A glycine, the one residue with no side chain, sat between a leucine and an arginine on the surface of our target, an anti-sigma factor antagonist from Armatimonadota. The binder was an antibody Fv. Every structure and effect on binding here was a computed estimate, plausible perhaps, but never measured.

The target sequence was: MNAAQLTVNNRPTDKGALIEAVGEVDLTTVGQLREPVLEAVNNGSKSAVIVDLSRVDFIDSAGLALLVEARKRLAPDARPLHILLTPGRQPERVLRLGRFDTIMNLAYDFADIA

The starting design was: VH: QVQLQESGPGLVKPSETLSLTCTVSGGSISRSEISWGWIRQPPGKGLEWIGSIYDVDITMYNPSLKSRVTISVDTSKNQFSLKMNSMTAADTAVYYCARSEEPDGSEPFSFENIAFDYWGQGTLVTVSS VL: QSALTQPPSVSGAPGQRVAISCTGSSADGDDYGSVHWYQQLPRTAPKLLIYGNNKRPSGVPDRFSGSQSGTSASLVITGLQPEDEADYFCQSLLLSIFSLVFGTGTKVTVL

Computed backbone of the complex, before any changes:
Amino acid sequence: MNAAQLTVNNRPTDKGALIEAVGEVDLTTVGQLREPVLEAVNNGSKSAVIVDLSRVDFIDSAGLALLVEARKRLAPDARPLHILLTPGRQPERVLRLGRFDTIMNLAYDFADIA
Amino acid sequence: QVQLQESGPGLVKPSETLSLTCTVSGGSISRSEISWGWIRQPPGKGLEWIGSIYDVDITMYNPSLKSRVTISVDTSKNQFSLKMNSMTAADTAVYYCARSEEPDGSEPFSFENIAFDYWGQGTLVTVSS
Amino acid sequence: QSALTQPPSVSGAPGQRVAISCTGSSADGDDYGSVHWYQQLPRTAPKLLIYGNNKRPSGVPDRFSGSQSGTSASLVITGLQPEDEADYFCQSLLLSIFSLVFGTGTKVTVL
């Protein structure tokens, strides 16, 4: 029933740790995203964390909770959390309805990340 | 004056699927900035959120129920529905549909501020063999 | 798992002040959204009483007030009246699982 698939890659950039996800983020797949996200959160000194959801087709409450957890862990060190999105896709609509723009940085192009 | 009315069977056999519909009158179900939810209350017990639907197709579910719950909207009938699979005696409860809209119209909708301002009368669903 | 805990019951004489606490779990660094309160009279649907921690919908008397600090919230009823005898539930969003949660409920008895 939840036959979702997710591919996650991570690499450093001059803007911070970049975690790239492709596919669907739900309860059955979120673990694949959680591991590299939390590693970047825990291992960086002052660098930003960038979660690229621009090629994600679907995100549910399990994925949203992970983003909130990441933001919470970055806040004491004032480290930015950036989420890359594609306009009009499900993740962008969900994050805007949840007002995630008020608690983290939403971006539509990697070049626009400061 | 928005009104909500639940409809559906009052008796469901164990292992079968519950199907409930909430008919909305006095307002459009298609409005953005409004969410529509299902909440249940076992007899003599407290309230449990089942799930909500936003913007006709964005759903959020109670994680403990998610594997067996589907909420959907039929805009042509101004209705939203609950399907819950694999019913057991523990699912016997009064089922409410409800609406959440930010009462201060100057603030945008936010998941953190969901409060249910209109409720249906509720419908008792008994799961019995 | 993480529930909003309320006392099972409180009581007061007419005219008195009662307070109902709503306390979130402190385990795992839980975060909650705004706290809302509902009144449920016998054999009726819940009615929104307080939203956004401390705001009253139109038609709710000002003797009902709400407050929030940290993971704890409180509903206060001043000038208690016989019609206030009901069950009261708090509700919020638990951010760690992104789920709406209701409090355990408090029965208010007017003596």

H: and L: mark the binder's heavy and light chains, target residues have no prefix, and numbering is sequential along each chain.

At the start, H:I58, H:F109 and H:F111 gathered around L97, while H:P108 and H:S110 leaned on R99. L:F98 lay against S61, L64, V68 and F100. Salt bridges joined H:D57 to R93, H:K66 to D60, and L:D31 to K72.

The first variant combined H:D57->F, H:F109->L and L:D28->G, and predicted binding was reduced. The edits removed the charge facing R93, the ring on L97 and a faint contact with K72. No reliable pose emerged, so the cause stayed unresolved.

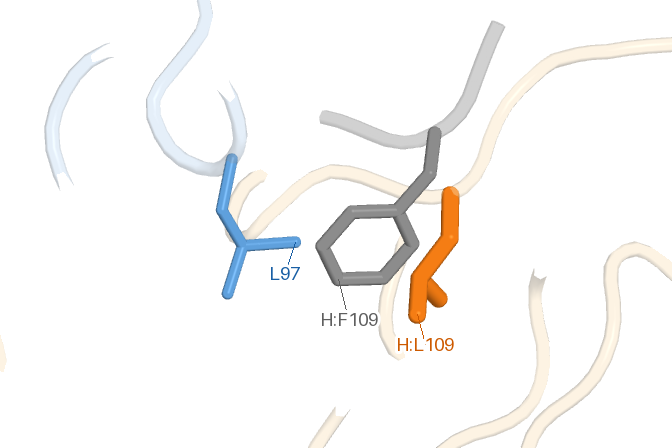
The edit H:F109->L beside L97, with the old side chain gray, the new one orange and the target blue. Each close-up shows one of several predicted models, with close polar atoms joined by dashes; a bond that most other predictions lack is treated as absent in the text.

With H:F109->H and L:S96->W, the modelled interface deteriorated. The histidine left L97 and only grazed R99, and H:F111 lost L97 too. The tryptophan, like the serine, merely brushed A65. Poorer hydrophobic cover of L97 was a plausible cause.

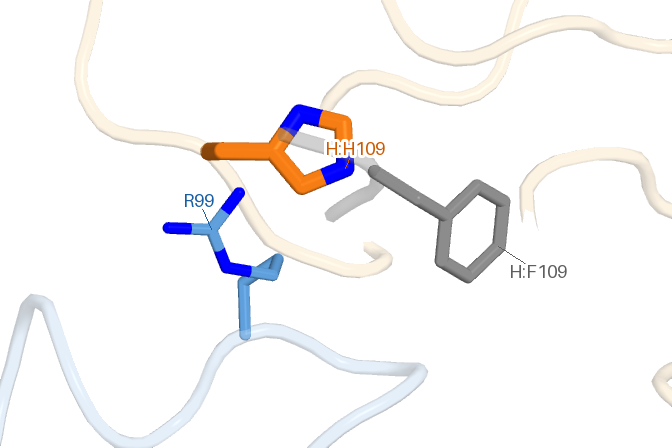
H:F109->H near R99, with the old binder laid onto the new pose.

Next came H:D57->Q, H:P108->Y and L:G29->Y, whose predicted effect was strongly negative. The original residues had supplied the R93 salt bridge, contact with R99 and a backbone hydrogen bond to K72. Lost charge or added bulk may have mattered, but the new pose was too uncertain to tell.

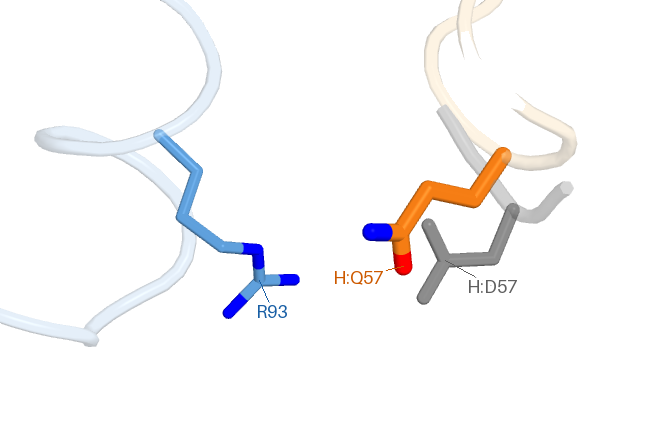
H:D57->Q beside R93.

Still on the starting design, H:G105->F and L:S34->G were predicted to be beneficial. Neither position had held a steady contact, but H:F105 now made a backbone hydrogen bond to R99. H:F109 moved from L97 to V68 and F100, and its backbone hydrogen-bonded to that of our glycine, G98. Meanwhile H:I58 let go of L97, and H:S110 of R99. The gain probably came from this reseating of CDR-H3, though neither edit was tested alone. Both entered the running best.

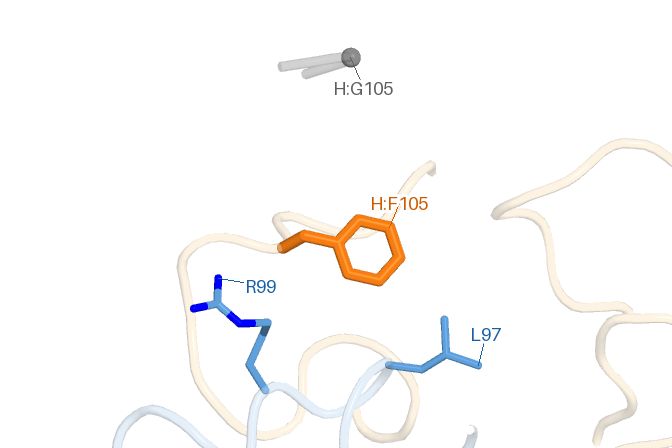
H:G105->F with L97 and R99, the old binder superimposed on the new pose.

On that background came H:E112->F, and predicted affinity was higher. The glutamate had rested against L64, whereas the phenylalanine covered L97 and G98. H:I58 regained L97 and H:K66 reached the target's F58, although H:D55 lost a salt bridge to R93 and L:D31 some packing against K72. A ring presumably suited this nonpolar patch better than a carboxylate, which is costly to remove from water. The edit was kept.

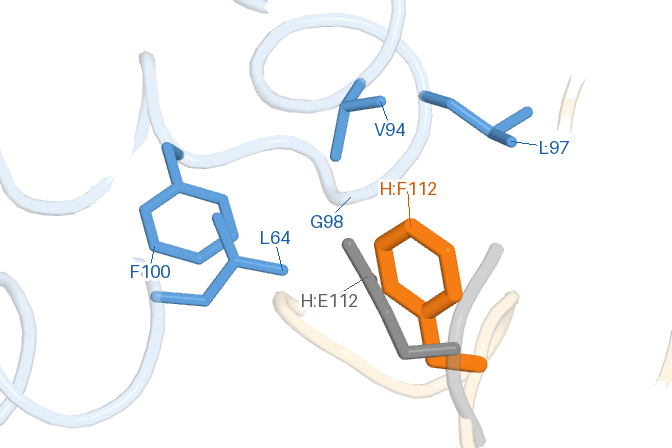
H:E112->F among L64, V94, L97, G98 and F100.

A variant with H:E33->G, H:F112->K and L:G29->P had sharply reduced predicted binding. Of these positions, only H:112 had a steady contact in the running best, and lysine gave it up. H:S110 and H:F111 picked up G98, and L:D28 paired with K72, apparently without making up for the ring.

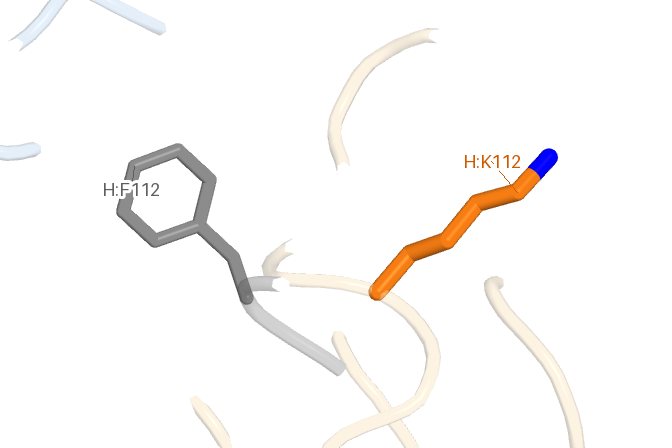
H:F112->K, with the old binder laid onto the new pose and no target residue near enough to draw.

The pair H:Y61->R and L:I97->N was predicted to be deleterious. Both positions kept their contacts with S61, a glancing one and a backbone hydrogen bond respectively, so these explained little. Elsewhere, H:I58 and H:F112 lost L97, and H:K66 traded the target's F58 for its L27, suggesting an indirect cost.

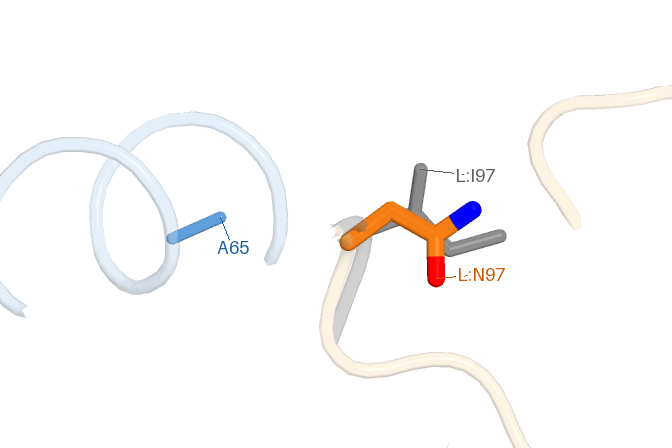
L:I97->N near A65.

H:F105->G and H:F112->E restored two starting residues, and the modelled interface deteriorated greatly. H:F105 had been skimming R99 and H:F112 covering L97 and G98, but neither replacement held a contact. The pose shifted, and although H:F111 gained G98, H:F109 lost V68 and its backbone bond. L:G34 was still present, so it seemed unable to seat the loop by itself.

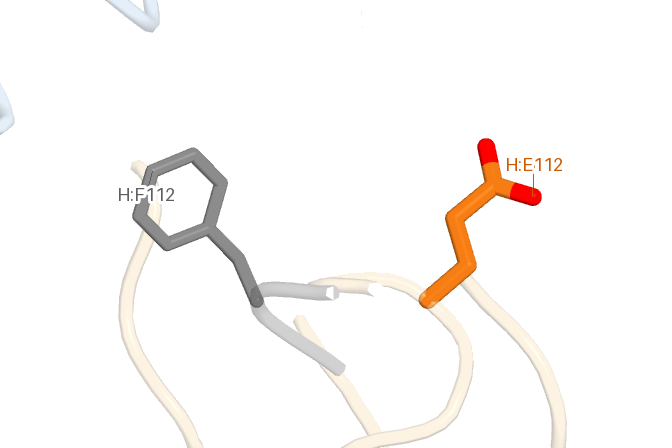
H:F112->E, with the old binder overlaid on the new pose and no target residue within drawing range.

After L:P57->A, predicted binding was essentially unchanged. This CDR-L2 position engaged the target with neither side chain, and the running best kept its proline.

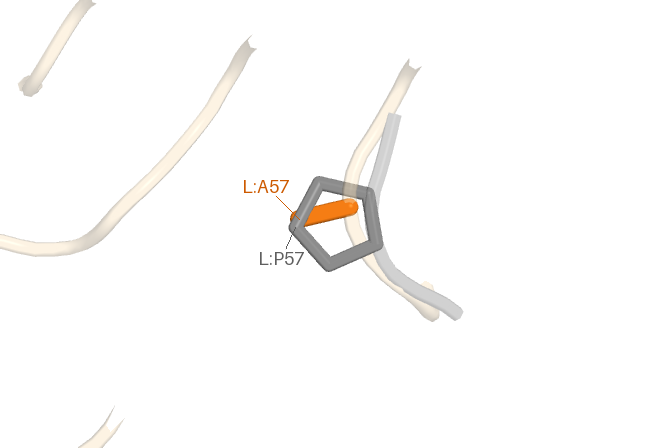
L:P57->A, with no target residue close enough to show.

For H:Y54->F, H:P108->Y and L:F98->L together, predicted affinity was far lower. H:Y54 had lain on L97, H:P108 on I103, and L:F98 on S61, L64 and F100. Several snug fits may have been disturbed at once, but there was no trustworthy pose to inspect.

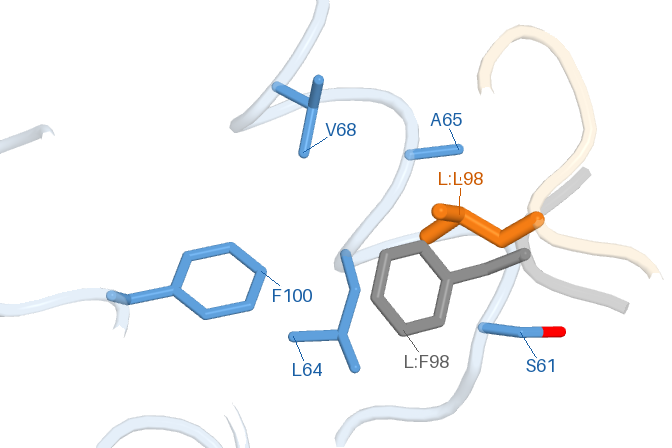
L:F98->L with S61, L64, A65, V68 and F100.

Then came H:I58->G, H:E107->H and L:L100->N, and the modelled interface improved. H:58 exchanged packing on L97 for a light touch on R93, H:107 still only grazed R99, and L:100 remained without a steady contact. H:M60 lost S61 and L64, and H:K66 lost F58. These contacts did not explain the gain, but all three edits were carried forward.

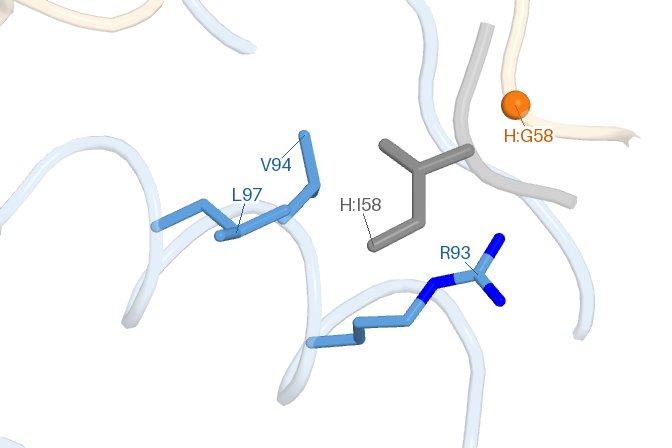
H:I58->G with R93, V94 and L97.

The combination of H:P108->K, H:F112->M and L:S96->N was predicted to be strongly deleterious. The proline had met I103, the phenylalanine by now spanned L64, V94 and G98, and the serine just reached A65. Flexible chains may have been poor substitutes for rigid rings, although the variant could not be placed with confidence.

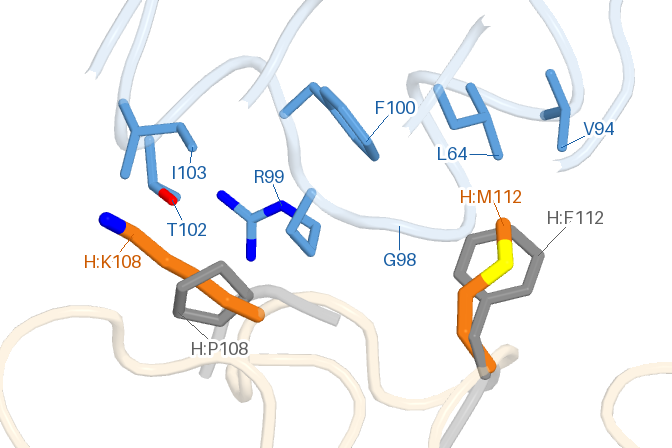
H:F112->M and H:P108->K laid onto the earlier design's pose, with L64, V94, G98, R99, F100, T102 and I103.

The single edit H:D55->I had a large negative predicted effect. The aspartate had only skirted R93 and L97, and isoleucine made no steady contact. H:Y54 lost L97 while H:D57 moved against it, so the aspartate may have been helping to shape CDR-H2.

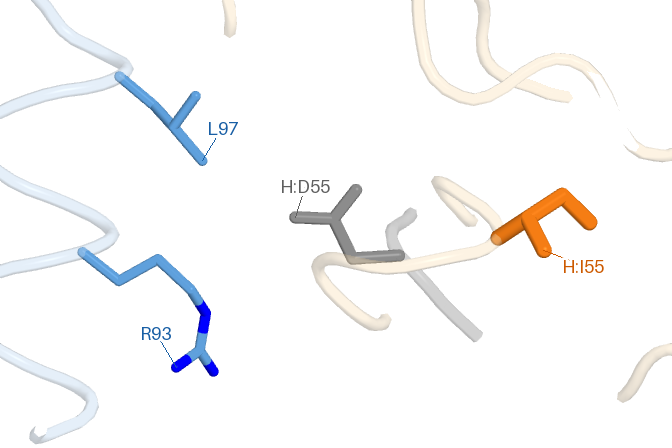
H:D55->I with R93 and L97.

With H:F109->V alone, predicted binding was greatly reduced. Phenylalanine had reached V68, F100 and I103 while its backbone bonded to G98. Valine retained just a trace of contact with F100, and L:F98 lost V68 as well. The short, branched side chain probably could neither fill the patch nor hold the backbone in place.

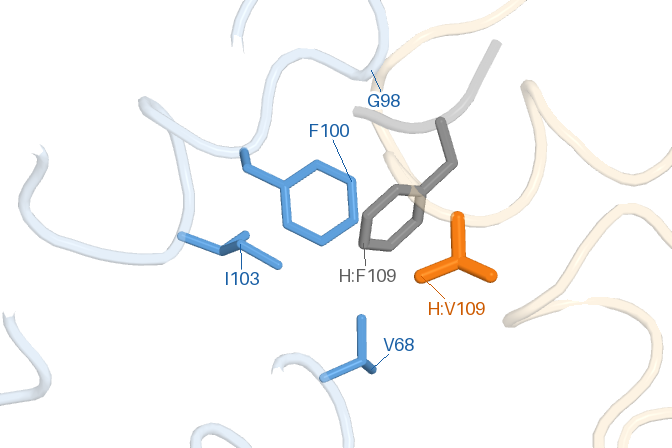
H:F109->V with V68, G98, F100 and I103.

The best design overall therefore carried H:I58->G, H:G105->F, H:E107->H, H:E112->F, L:S34->G and L:L100->N. Its interface was confidently modelled, and its predicted binding was far better than at the start.

Its sequence was: VH: QVQLQESGPGLVKPSETLSLTCTVSGGSISRSEISWGWIRQPPGKGLEWIGSIYDVDGTMYNPSLKSRVTISVDTSKNQFSLKMNSMTAADTAVYYCARSEEPDFSHPFSFFNIAFDYWGQGTLVTVSS VL: QSALTQPPSVSGAPGQRVAISCTGSSADGDDYGGVHWYQQLPRTAPKLLIYGNNKRPSGVPDRFSGSQSGTSASLVITGLQPEDEADYFCQSLLLSIFSNVFGTGTKVTVL

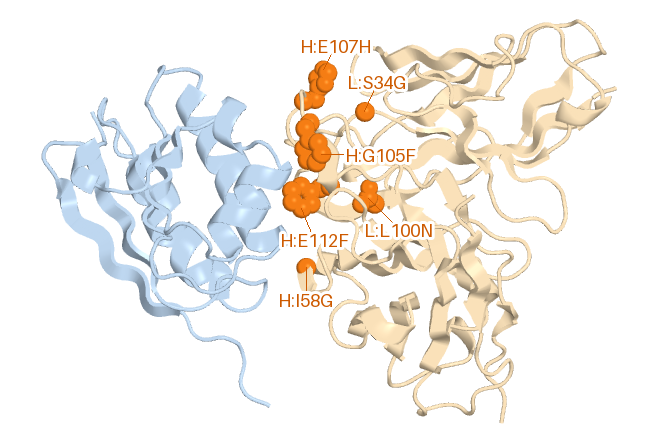
The whole final complex, with the target pale blue, the binder pale orange and side chains that differ from the start as orange spheres.

So what did this target want? The predictions favored aromatic rings on its hydrophobic helical surface: H:F109 against V68, F100 and I103, with a backbone bond to G98, and H:F112 against L64, V94 and G98. Single edits supported both. With less direct evidence, they favored H:Y54, H:F105 and H:F111 around L97, H:P108 on I103, and L:F98 along the helix from S61 to V68. Complementary charges completed the site, with H:D57 at R93, H:K66 at D60 and L:D31 at K72. The predictions argued against charge at H:112, smaller or more polar residues at H:109, and isoleucine in place of H:D55, a residue that seemed to matter despite hardly meeting the target.